Side-chain substitutions in a minibinder against PhoU

The target was PhoU, an accessory protein of the phosphate-specific transport system, from Dethiosulfatarculus sandiegensis. Its site was a helical surface of hydrophobic side chains bordered by charged and polar ones, faced by a 68-residue minibinder. All structures and effects on binding reported here came from computation rather than experiment.

Target sequence: MQDVREDLLAMAGLVETAVNDAYNALLQRNPRLAKDVINGDRRIDLMENEIDEKSITLLATQQPVAIDLRFLAATTKICSFLERVGDQAVNFSWRVITLSEMEQVEVPDVLKRIYEISHSMLHDSLDSFVNGDPDRARSIIERDDEVDKLTRRFLEDNIQSMTQERKVVRSGVEMILLSRHIERIADEATNVAEEVVYLVEGEVIRHQGESAPGNGTL

Starting binder: NDEEEALNAELRRVLAETILAVLDPDAPAEEVYYLYYKIKRLAARGSSTADLAELIANLFFDEWRARQ

Predicted complex (target, then binder):
């Protein structure tokens, strides 16, 4: 049980580092750092497999009950969410490499704001899991609405500029893709937050706008 | 003029919906095709926005089609 918790925390640390490095690669126009993020994803994938194997073994050999069973079930789902965050960091890093081959453009303040909120949601969701804090987890779900609104505004602003000036079309496309990868990271943070509530309270909460209704399902 | 500005606004609106559909892994393929060809029909009417709206739609649609 403690080994699985420690491995999950290590995986979360690698994923948060990958997300932060991908973003810093954008800000610094640093394709080498972006390539490091891409190359590091294999380790995140392997860690997910190792945690899944340990969790299955504990379920099969120790018959855990109550909170320990919920912890192992939540752990399996959270590993999957973290692996998807890692994938988004890789996809983001490919956009950074593509942008580094173009004429330099400044990173828009709205994109930085979308990242700041989404990164804080990911960090806080993982912290709420460590501490078993469902109230903090619920507050993270509420912040997703702001990310959604900012992302839509960013899309509309980019469409406006790209439809007025051909030379910004290619960089504008990359900026739109960057914002979508960030928004997906925020979505995974809300998935983690939902699992924290389930772990502590033993109930599945409904996911606004993307709900998967049913007993014990997302 | 007002008619051209209305067409430009509609082109931008449909382009936004097209991009969102192309990037949504759960969007039905028929929705993506519908929105893409709506851009083509609107662009055929001609406006200051039409050529770039069509170019942008093509960039997203061609990537989406390659993944299908």
């Amino acid at each position: 049980m403690q080994d699985v918790r420690e491995d999950l925390l290590a995986m979360a640390g690698l994923v948060e580092t990958a997300v932060n490095d991908a973003y810093n690669a954008l800000l610094q126009r640093n394709p080498r750092l972006a390539k490091d993020v891409i190359n590091g994803d294999r380790r995140i994938d392997l860690m997910e497999n190792e945690i899944d194997e340990k969790s299955i073994t504990l379920l099969a050999t120790q018959q855990p009950v109550a909170i320990d069973l919920r912890f192992l079930a939540a752990t399996t789902k959270i590993c999957s969410f973290l692996e998807r965050v890692g994938d988004q960091a890789v996809n983001f890093s490919w956009r950074v490499i593509t942008l580094s081959e173009m004429e330099q453009v400044e990173v828009p303040d709205v994109l930085k704001r979308i990242y700041e909120i989404s990164h804080s949601m990911l960090h806080d969701s993982l912290d709420s899991f460590v501490n078993g804090d469902p109230d903090r987890a619920r507050s993270i779900i509420e912040r997703d609405d702001e990310v959604d609104k900012l992302t839509r505004r960013f899309l509309e602003d980019n469409i406006q500029s790209m439809t007025q000036e051909r030379k910004v079309v290619r960089s504008g496309v990359e900026m739109i893709l960057l914002s979508r990868h960030i928004e997906r990271i925020a979505d995974e943070a809300t998935n983690v937050a939902e699992e924290v509530v389930y772990l502590v309270e033993g109930e599945v909460i409904r996911h606004q706008g993307e709900s998967a209704p049913g007993n014990g399902t997302l | 003029n007002d008619e051209e500005e209305a067409l430009n606004a509609e082109l931008r609106r449909v382009l936004a919906e097209t991009i969102l559909a192309v990037l949504d892994p759960d969007a039905p393929a028929e929705e993506v095709y519908y929105l893409y060809y709506k851009i083509k029909r609107l662009a055929a009417r001609g406006s200051s926005t039409a050529d770039l709206a069509e170019l942008i739609a093509n960039l997203f649609f061609d990537e989406w089609r390659a993944r299908q």

The binder initially used its first helix to cover target Leu155 and Ile159, and its third to cover a stretch from target Met162 to Ile176. Each step altered the incumbent, the best design up to that point, and was judged against it.

The first step changed alanine 16 to lysine, leucine 52 to glycine and phenylalanine 61 to methionine, and was expected to strengthen the complex greatly. Lys16, in the first helix, kept alanine's contact with target Leu155, reached Ile159 and formed a salt bridge with Glu156. Gly52 gave up packing against target Thr163 through Arg166, while position 61 remained without a steady contact. Lysine, a hydrocarbon stem with a charged tip, plausibly suited this mixed surface, though its share was not isolated. All three substitutions were carried forward.

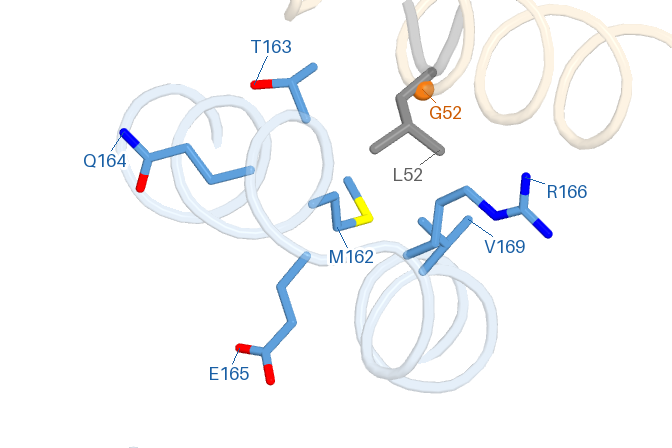
Leucine 52 to glycine near target Thr163 and Arg166, with the old side chain gray, the new orange and target residues blue. Here and below, any dashes link polar atoms that lie close in one sampled model; the discussion ignores those that don't recur across predictions.

With isoleucine 19 to valine, leucine 23 to alanine, alanine 53 to leucine and phenylalanine 60 to valine, predicted affinity came out far behind. No reliable binding arrangement emerged. Shortening positions 19, 23 and 60 may have stripped cover from target Leu155, Arg180 and Val173, respectively.

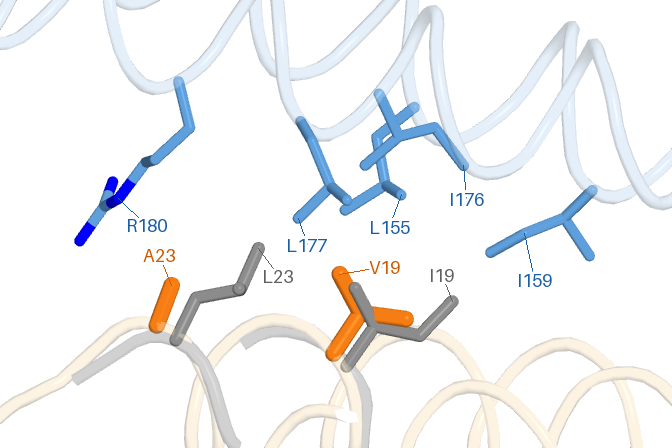
Leucine 23 to alanine and isoleucine 19 to valine, overlaid on the incumbent's pose near target Leu155 and Arg180.

After isoleucine 19 to tryptophan, leucine 20 to asparagine, proline 25 to valine and leucine 59 to glutamine, modelled binding fell sharply. The binder could not be placed with confidence. Polar amides probably made poor substitutes for the leucines against target Leu155 and Val173.

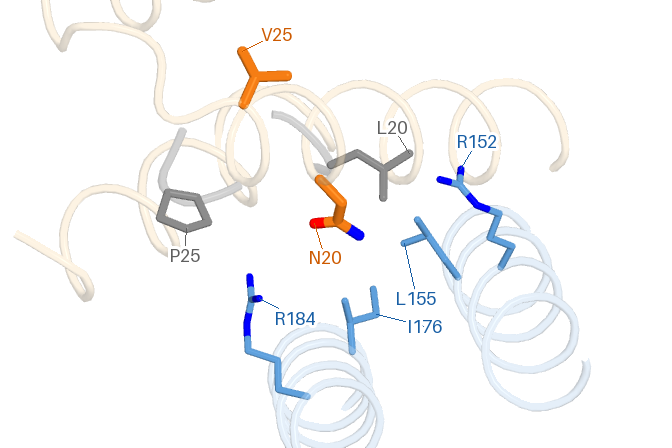
Proline 25 to valine and leucine 20 to asparagine, overlaid on the incumbent's pose near target Arg184 and Leu155.

Changing arginine 12 to glutamate, leucine 15 to tyrosine, leucine 55 to phenylalanine and phenylalanine 60 to leucine was expected to weaken the complex greatly. The pose was uncertain, but these positions had supplied a hydrogen bond to target Gln160 and packing on Ile159, Val169 and Ile176.

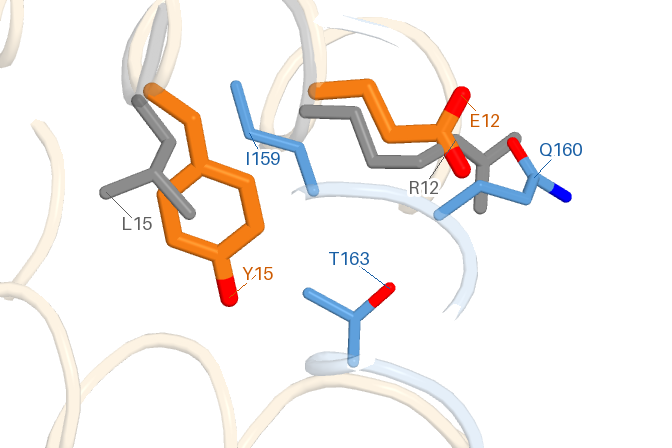
Arginine 12 to glutamate and leucine 15 to tyrosine, overlaid on the incumbent's pose near target Ile159 and Gln160.

For isoleucine 19 to phenylalanine, leucine 20 to phenylalanine and glutamate 63 to aspartate, computed affinity lagged far behind. Both rings reached target Arg180, and Asp63 preserved the salt bridge to target Arg95. However, positions 16 and 19 lost target Ile159 and position 63 lost Leu177, suggesting that the added contacts cost a better fit.

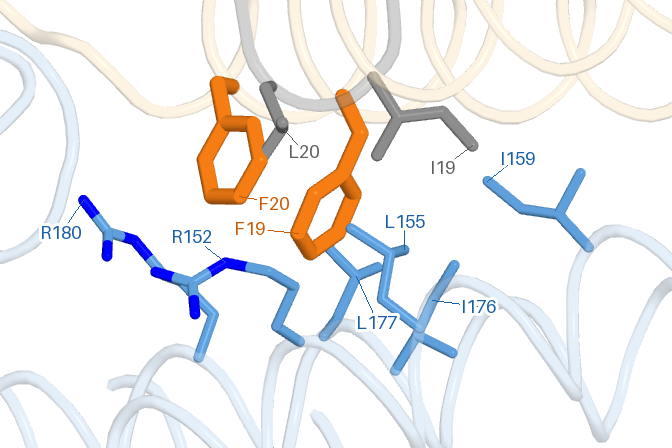
Isoleucine 19 and leucine 20 to phenylalanine near target Leu155, Ile176 and Arg180.

Arginine 12 to methionine, lysine 16 to arginine, isoleucine 19 to valine and leucine 59 to isoleucine moved predicted binding steeply downward. No dependable pose resulted. Three substitutions were conservative, but methionine lacked the donor groups with which Arg12 had bonded to target Gln160.

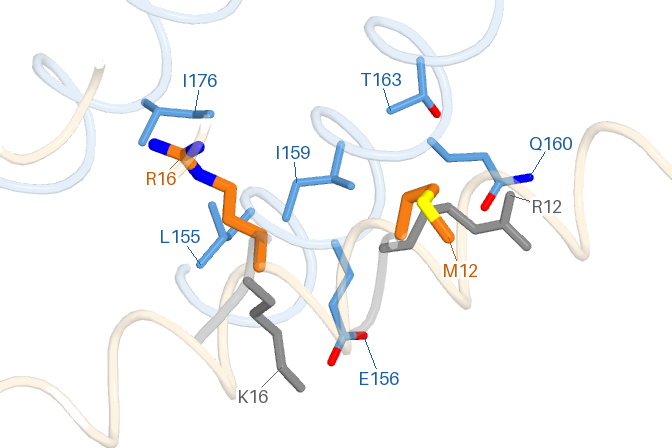
Arginine 12 to methionine and lysine 16 to arginine, overlaid on the incumbent's pose near target Glu156 and Gln160.

Leucine 20 to arginine, threonine 49 to arginine and alanine 53 to methionine were expected to loosen the complex considerably. In the third helix, Arg49 hydrogen-bonded to the backbone of target Thr163, and Met53 packed on that residue. Yet position 20 left target Leu155, and binder Arg12 and Leu15 lost their packing on target Ile159, apparently a poor exchange.

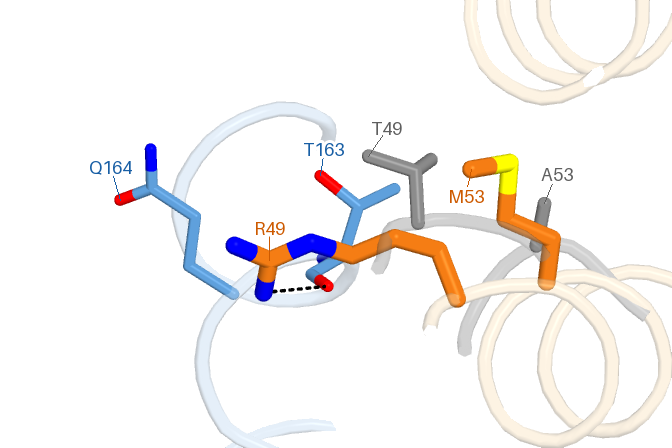
Threonine 49 to arginine and alanine 53 to methionine near target Thr163 and Gln164.

With arginine 12 to alanine, leucine 23 to tyrosine and leucine 59 to lysine, predicted affinity trailed by a wide margin. Placement was unreliable. Alanine was presumably too short to replace arginine against target Gln160, and lysine may have brought unfavorable charge near target Arg170.

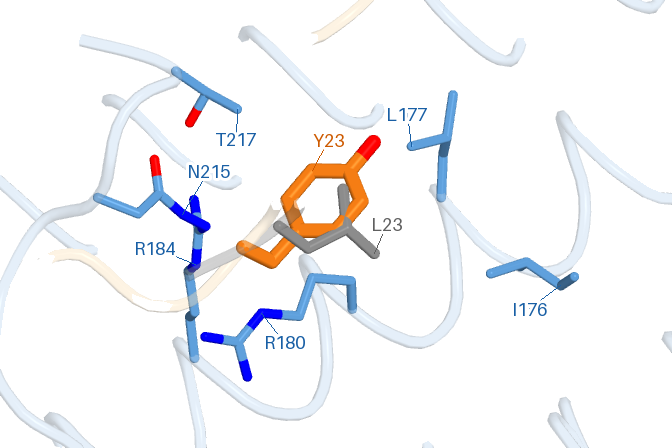
Leucine 23 to tyrosine near target Leu177, Arg180 and Arg184.

Modelled binding dropped markedly after arginine 12 to serine, proline 25 to threonine, isoleucine 56 to methionine and glutamate 63 to leucine. Met56 retained target Met162 and Val169 and added Ile159. Ser12, however, only grazed Ile159 and lost Gln160, while Leu63 kept target Leu177 without the Arg95 salt bridge. The lost polar pairings may have outweighed the extra packing.

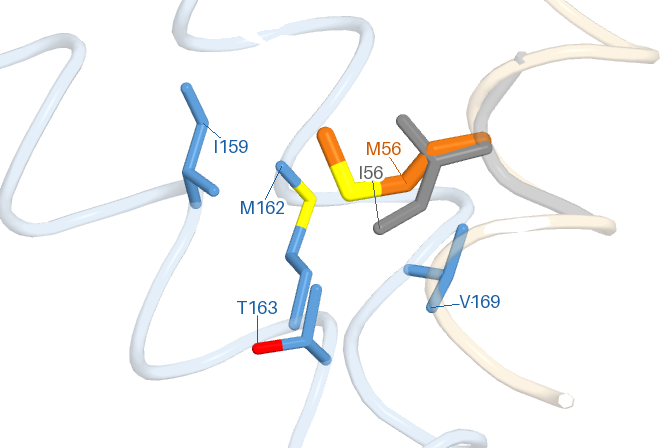
Isoleucine 56 to methionine near target Ile159, Met162 and Val169.

Leucine 23 to tyrosine, leucine 55 to isoleucine and leucine 59 to arginine were predicted to weaken the complex substantially. Tyr23 gained target Leu177 but lost the backbone hydrogen bond to Arg184. Arg59 paired with target Glu174 but approached the like-charged Arg95. Binder Ile55 and Ile56 no longer packed properly on target Val169, suggesting a less well seated third helix.

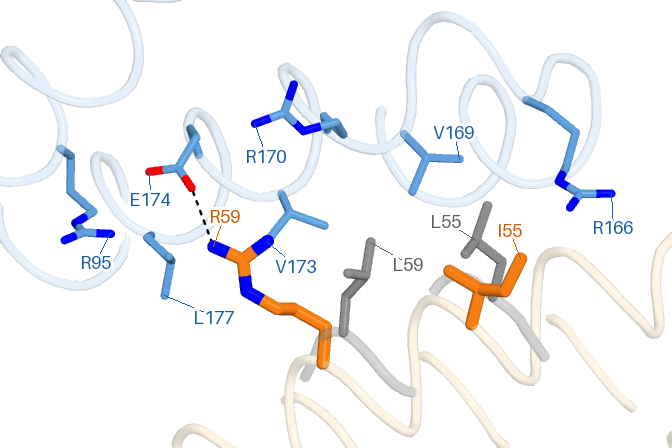
Leucine 59 to arginine and leucine 55 to isoleucine near target Arg95, Val169 and Glu174.

For leucine 15 to tyrosine, leucine 55 to valine and phenylalanine 60 to leucine, computed affinity came out far lower. Without a trustworthy pose, crowding at target Ile159 and thinner packing on Val169 and Ile176 remained conjectures.

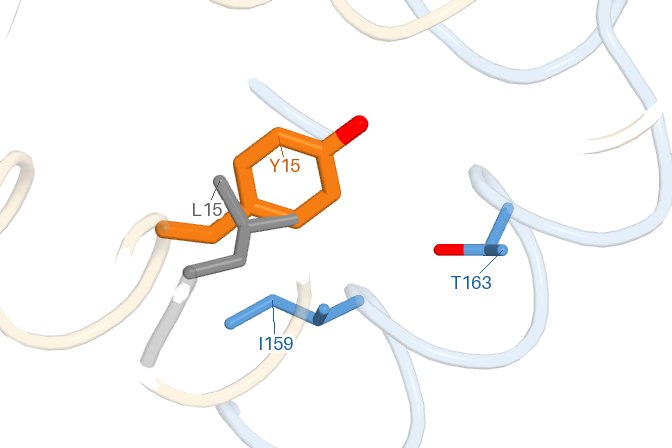
Leucine 15 to tyrosine near target Ile159 and Thr163.

Isoleucine 19 to leucine, leucine 20 to valine and leucine 55 to glutamate sent predicted binding sharply down. Glu55 formed a salt bridge with target Arg166 while keeping Val169. But Leu19 lost target Ile159, Val20 lost Leu155, and binder Arg12 and Phe60 lost their Gln160 hydrogen bond and Ile176 packing. Shape, beyond hydrophobicity, seemed to matter in the first helix.

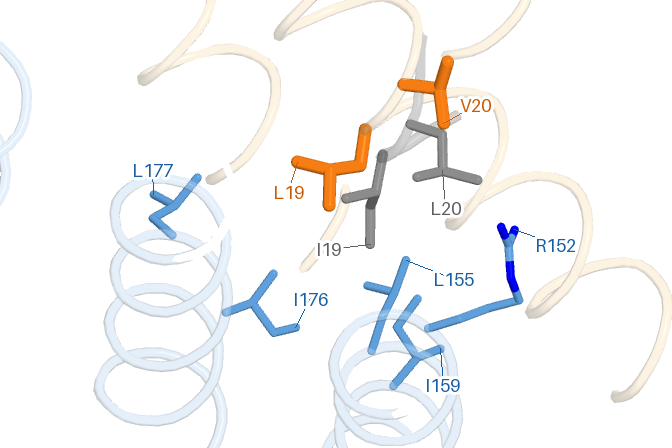
Isoleucine 19 to leucine and leucine 20 to valine near target Leu155 and Ile159.

Arginine 12 to tyrosine, leucine 20 to alanine and leucine 59 to glutamate were expected to leave a much weaker complex. Its geometry was unresolved. Alanine probably fell short of target Leu155, and glutamate may have suited target Val173 poorly.

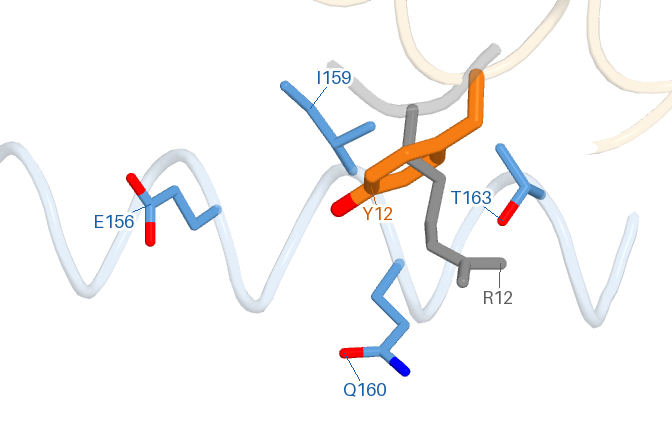
Arginine 12 to tyrosine near target Ile159 and Gln160.

With lysine 16 to isoleucine, proline 25 to alanine, threonine 49 to histidine and isoleucine 56 to tyrosine, modelled affinity fell far behind. The binder adopted a different pose: Ile16 moved to target Arg170 and Val173, His49 to Arg95 and Leu177, and Tyr56 to Leu155 and its neighbors. Losing the salt bridge to target Glu156 and enlarging position 56 may both have encouraged this rearrangement.

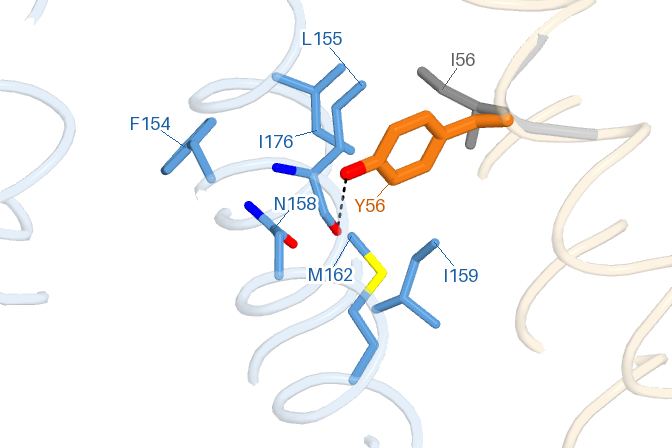
Isoleucine 56 to tyrosine near target Leu155, Ile159 and Met162, with the old binder overlaid on the new pose.

After leucine 15 to lysine, isoleucine 19 to proline, leucine 55 to isoleucine and glutamate 63 to arginine, predicted binding declined steeply. No credible pose was found. Proline could have disrupted the first helix, and Arg63 would be expected to repel target Arg95, glutamate's former partner.

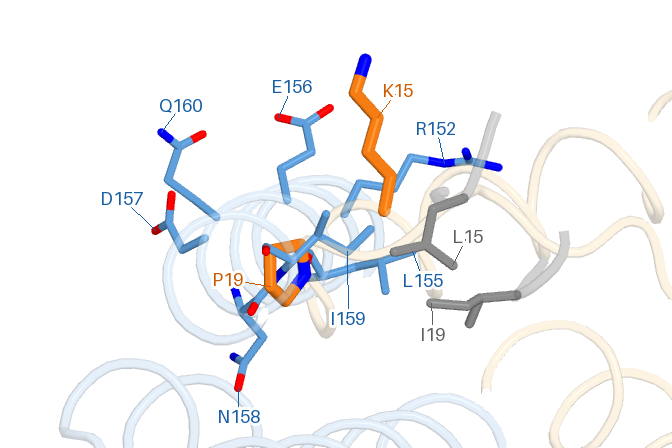
Isoleucine 19 to proline and leucine 15 to lysine, overlaid on the incumbent's pose near target Leu155 and Ile159.

Isoleucine 19 to leucine, proline 25 to arginine and phenylalanine 60 to leucine were expected to weaken the complex severely. The binder's position was again doubtful. Arginine in the loop may have been repelled by target Arg184, and leucine offered less surface to target Val173 and Ile176.

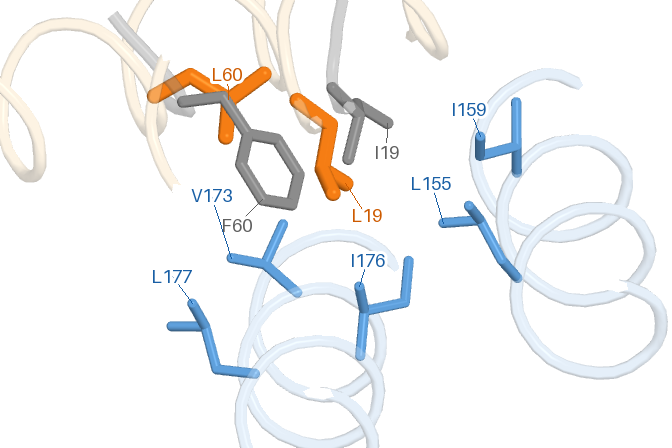
Isoleucine 19 and phenylalanine 60 to leucine near target Leu155, Ile159, Val173 and Ile176.

For leucine 23 to phenylalanine, glutamate 63 to alanine and arginine 67 to glutamine, computed affinity finished far behind. Phe23 added packing on target Ile176 and Leu177, and its backbone hydrogen bond shifted from Arg184 to Arg180. Ala63 and Gln67 made no steady contact, so the missing salt bridge to target Arg95 was a plausible cost.

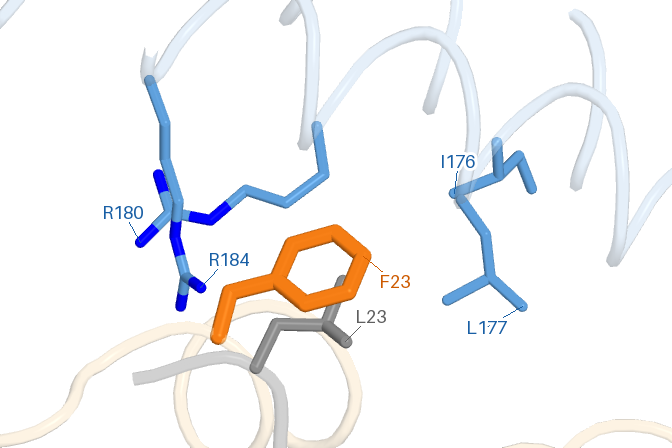
Leucine 23 to phenylalanine near target Ile176, Leu177 and Arg180.

Asparagine 1 to serine, glutamate 17 to arginine, glutamate 30 to serine and threonine 49 to valine moved predicted binding upward. Val49 packed on target Thr163 as the similarly shaped threonine had, and binder Arg12 regained a hydrogen bond to Thr163 seen in the starting design. The other three positions had no steady target contact before or after, so the contacts explained the gain only partly. All four substitutions were kept.

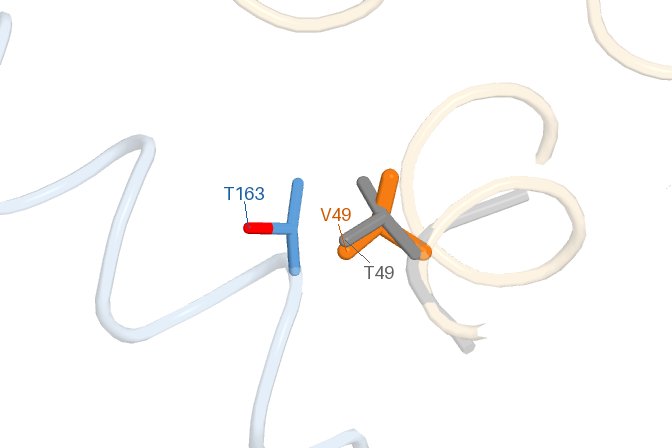
Threonine 49 to valine beside target Thr163.

This variant, which also carried the first step's substitutions, was the best overall, with a confidently modelled interface and predicted binding far above that of the start.

Final binder: SDEEEALNAELRRVLKRTILAVLDPDAPASEVYYLYYKIKRLAARGSSVADGAELIANLFMDEWRARQ

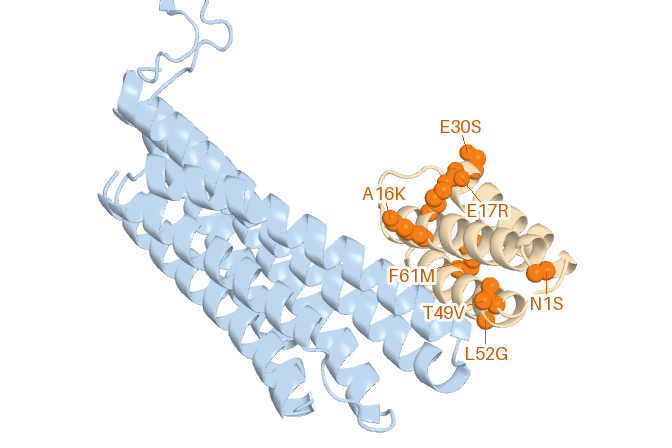
The final complex, with the target pale blue, the binder pale orange and side chains differing from the start as orange spheres.

Because substitutions always came in groups, preferences at single positions remained inferences. The predictions favored closely fitting hydrophobic side chains: binder Leu15, Ile19 and Leu20 over target Leu155 and Ile159, and binder Leu55, Ile56, Leu59 and Phe60 over target Met162, Val169, Val173 and Ile176. Binder Leu23 and Pro25 covered target Arg180 and Arg184, and a compact Val49 met Thr163. Around this core, the predictions favored long polar side chains, with binder Arg12 bonding to target Gln160 and Thr163, Lys16 pairing with Glu156, and Glu63 with Arg95. They disfavored combinations that resized, reshaped or charged the core, removed those polar partners, or put positive charge beside the target's arginines, even when new contacts appeared in return.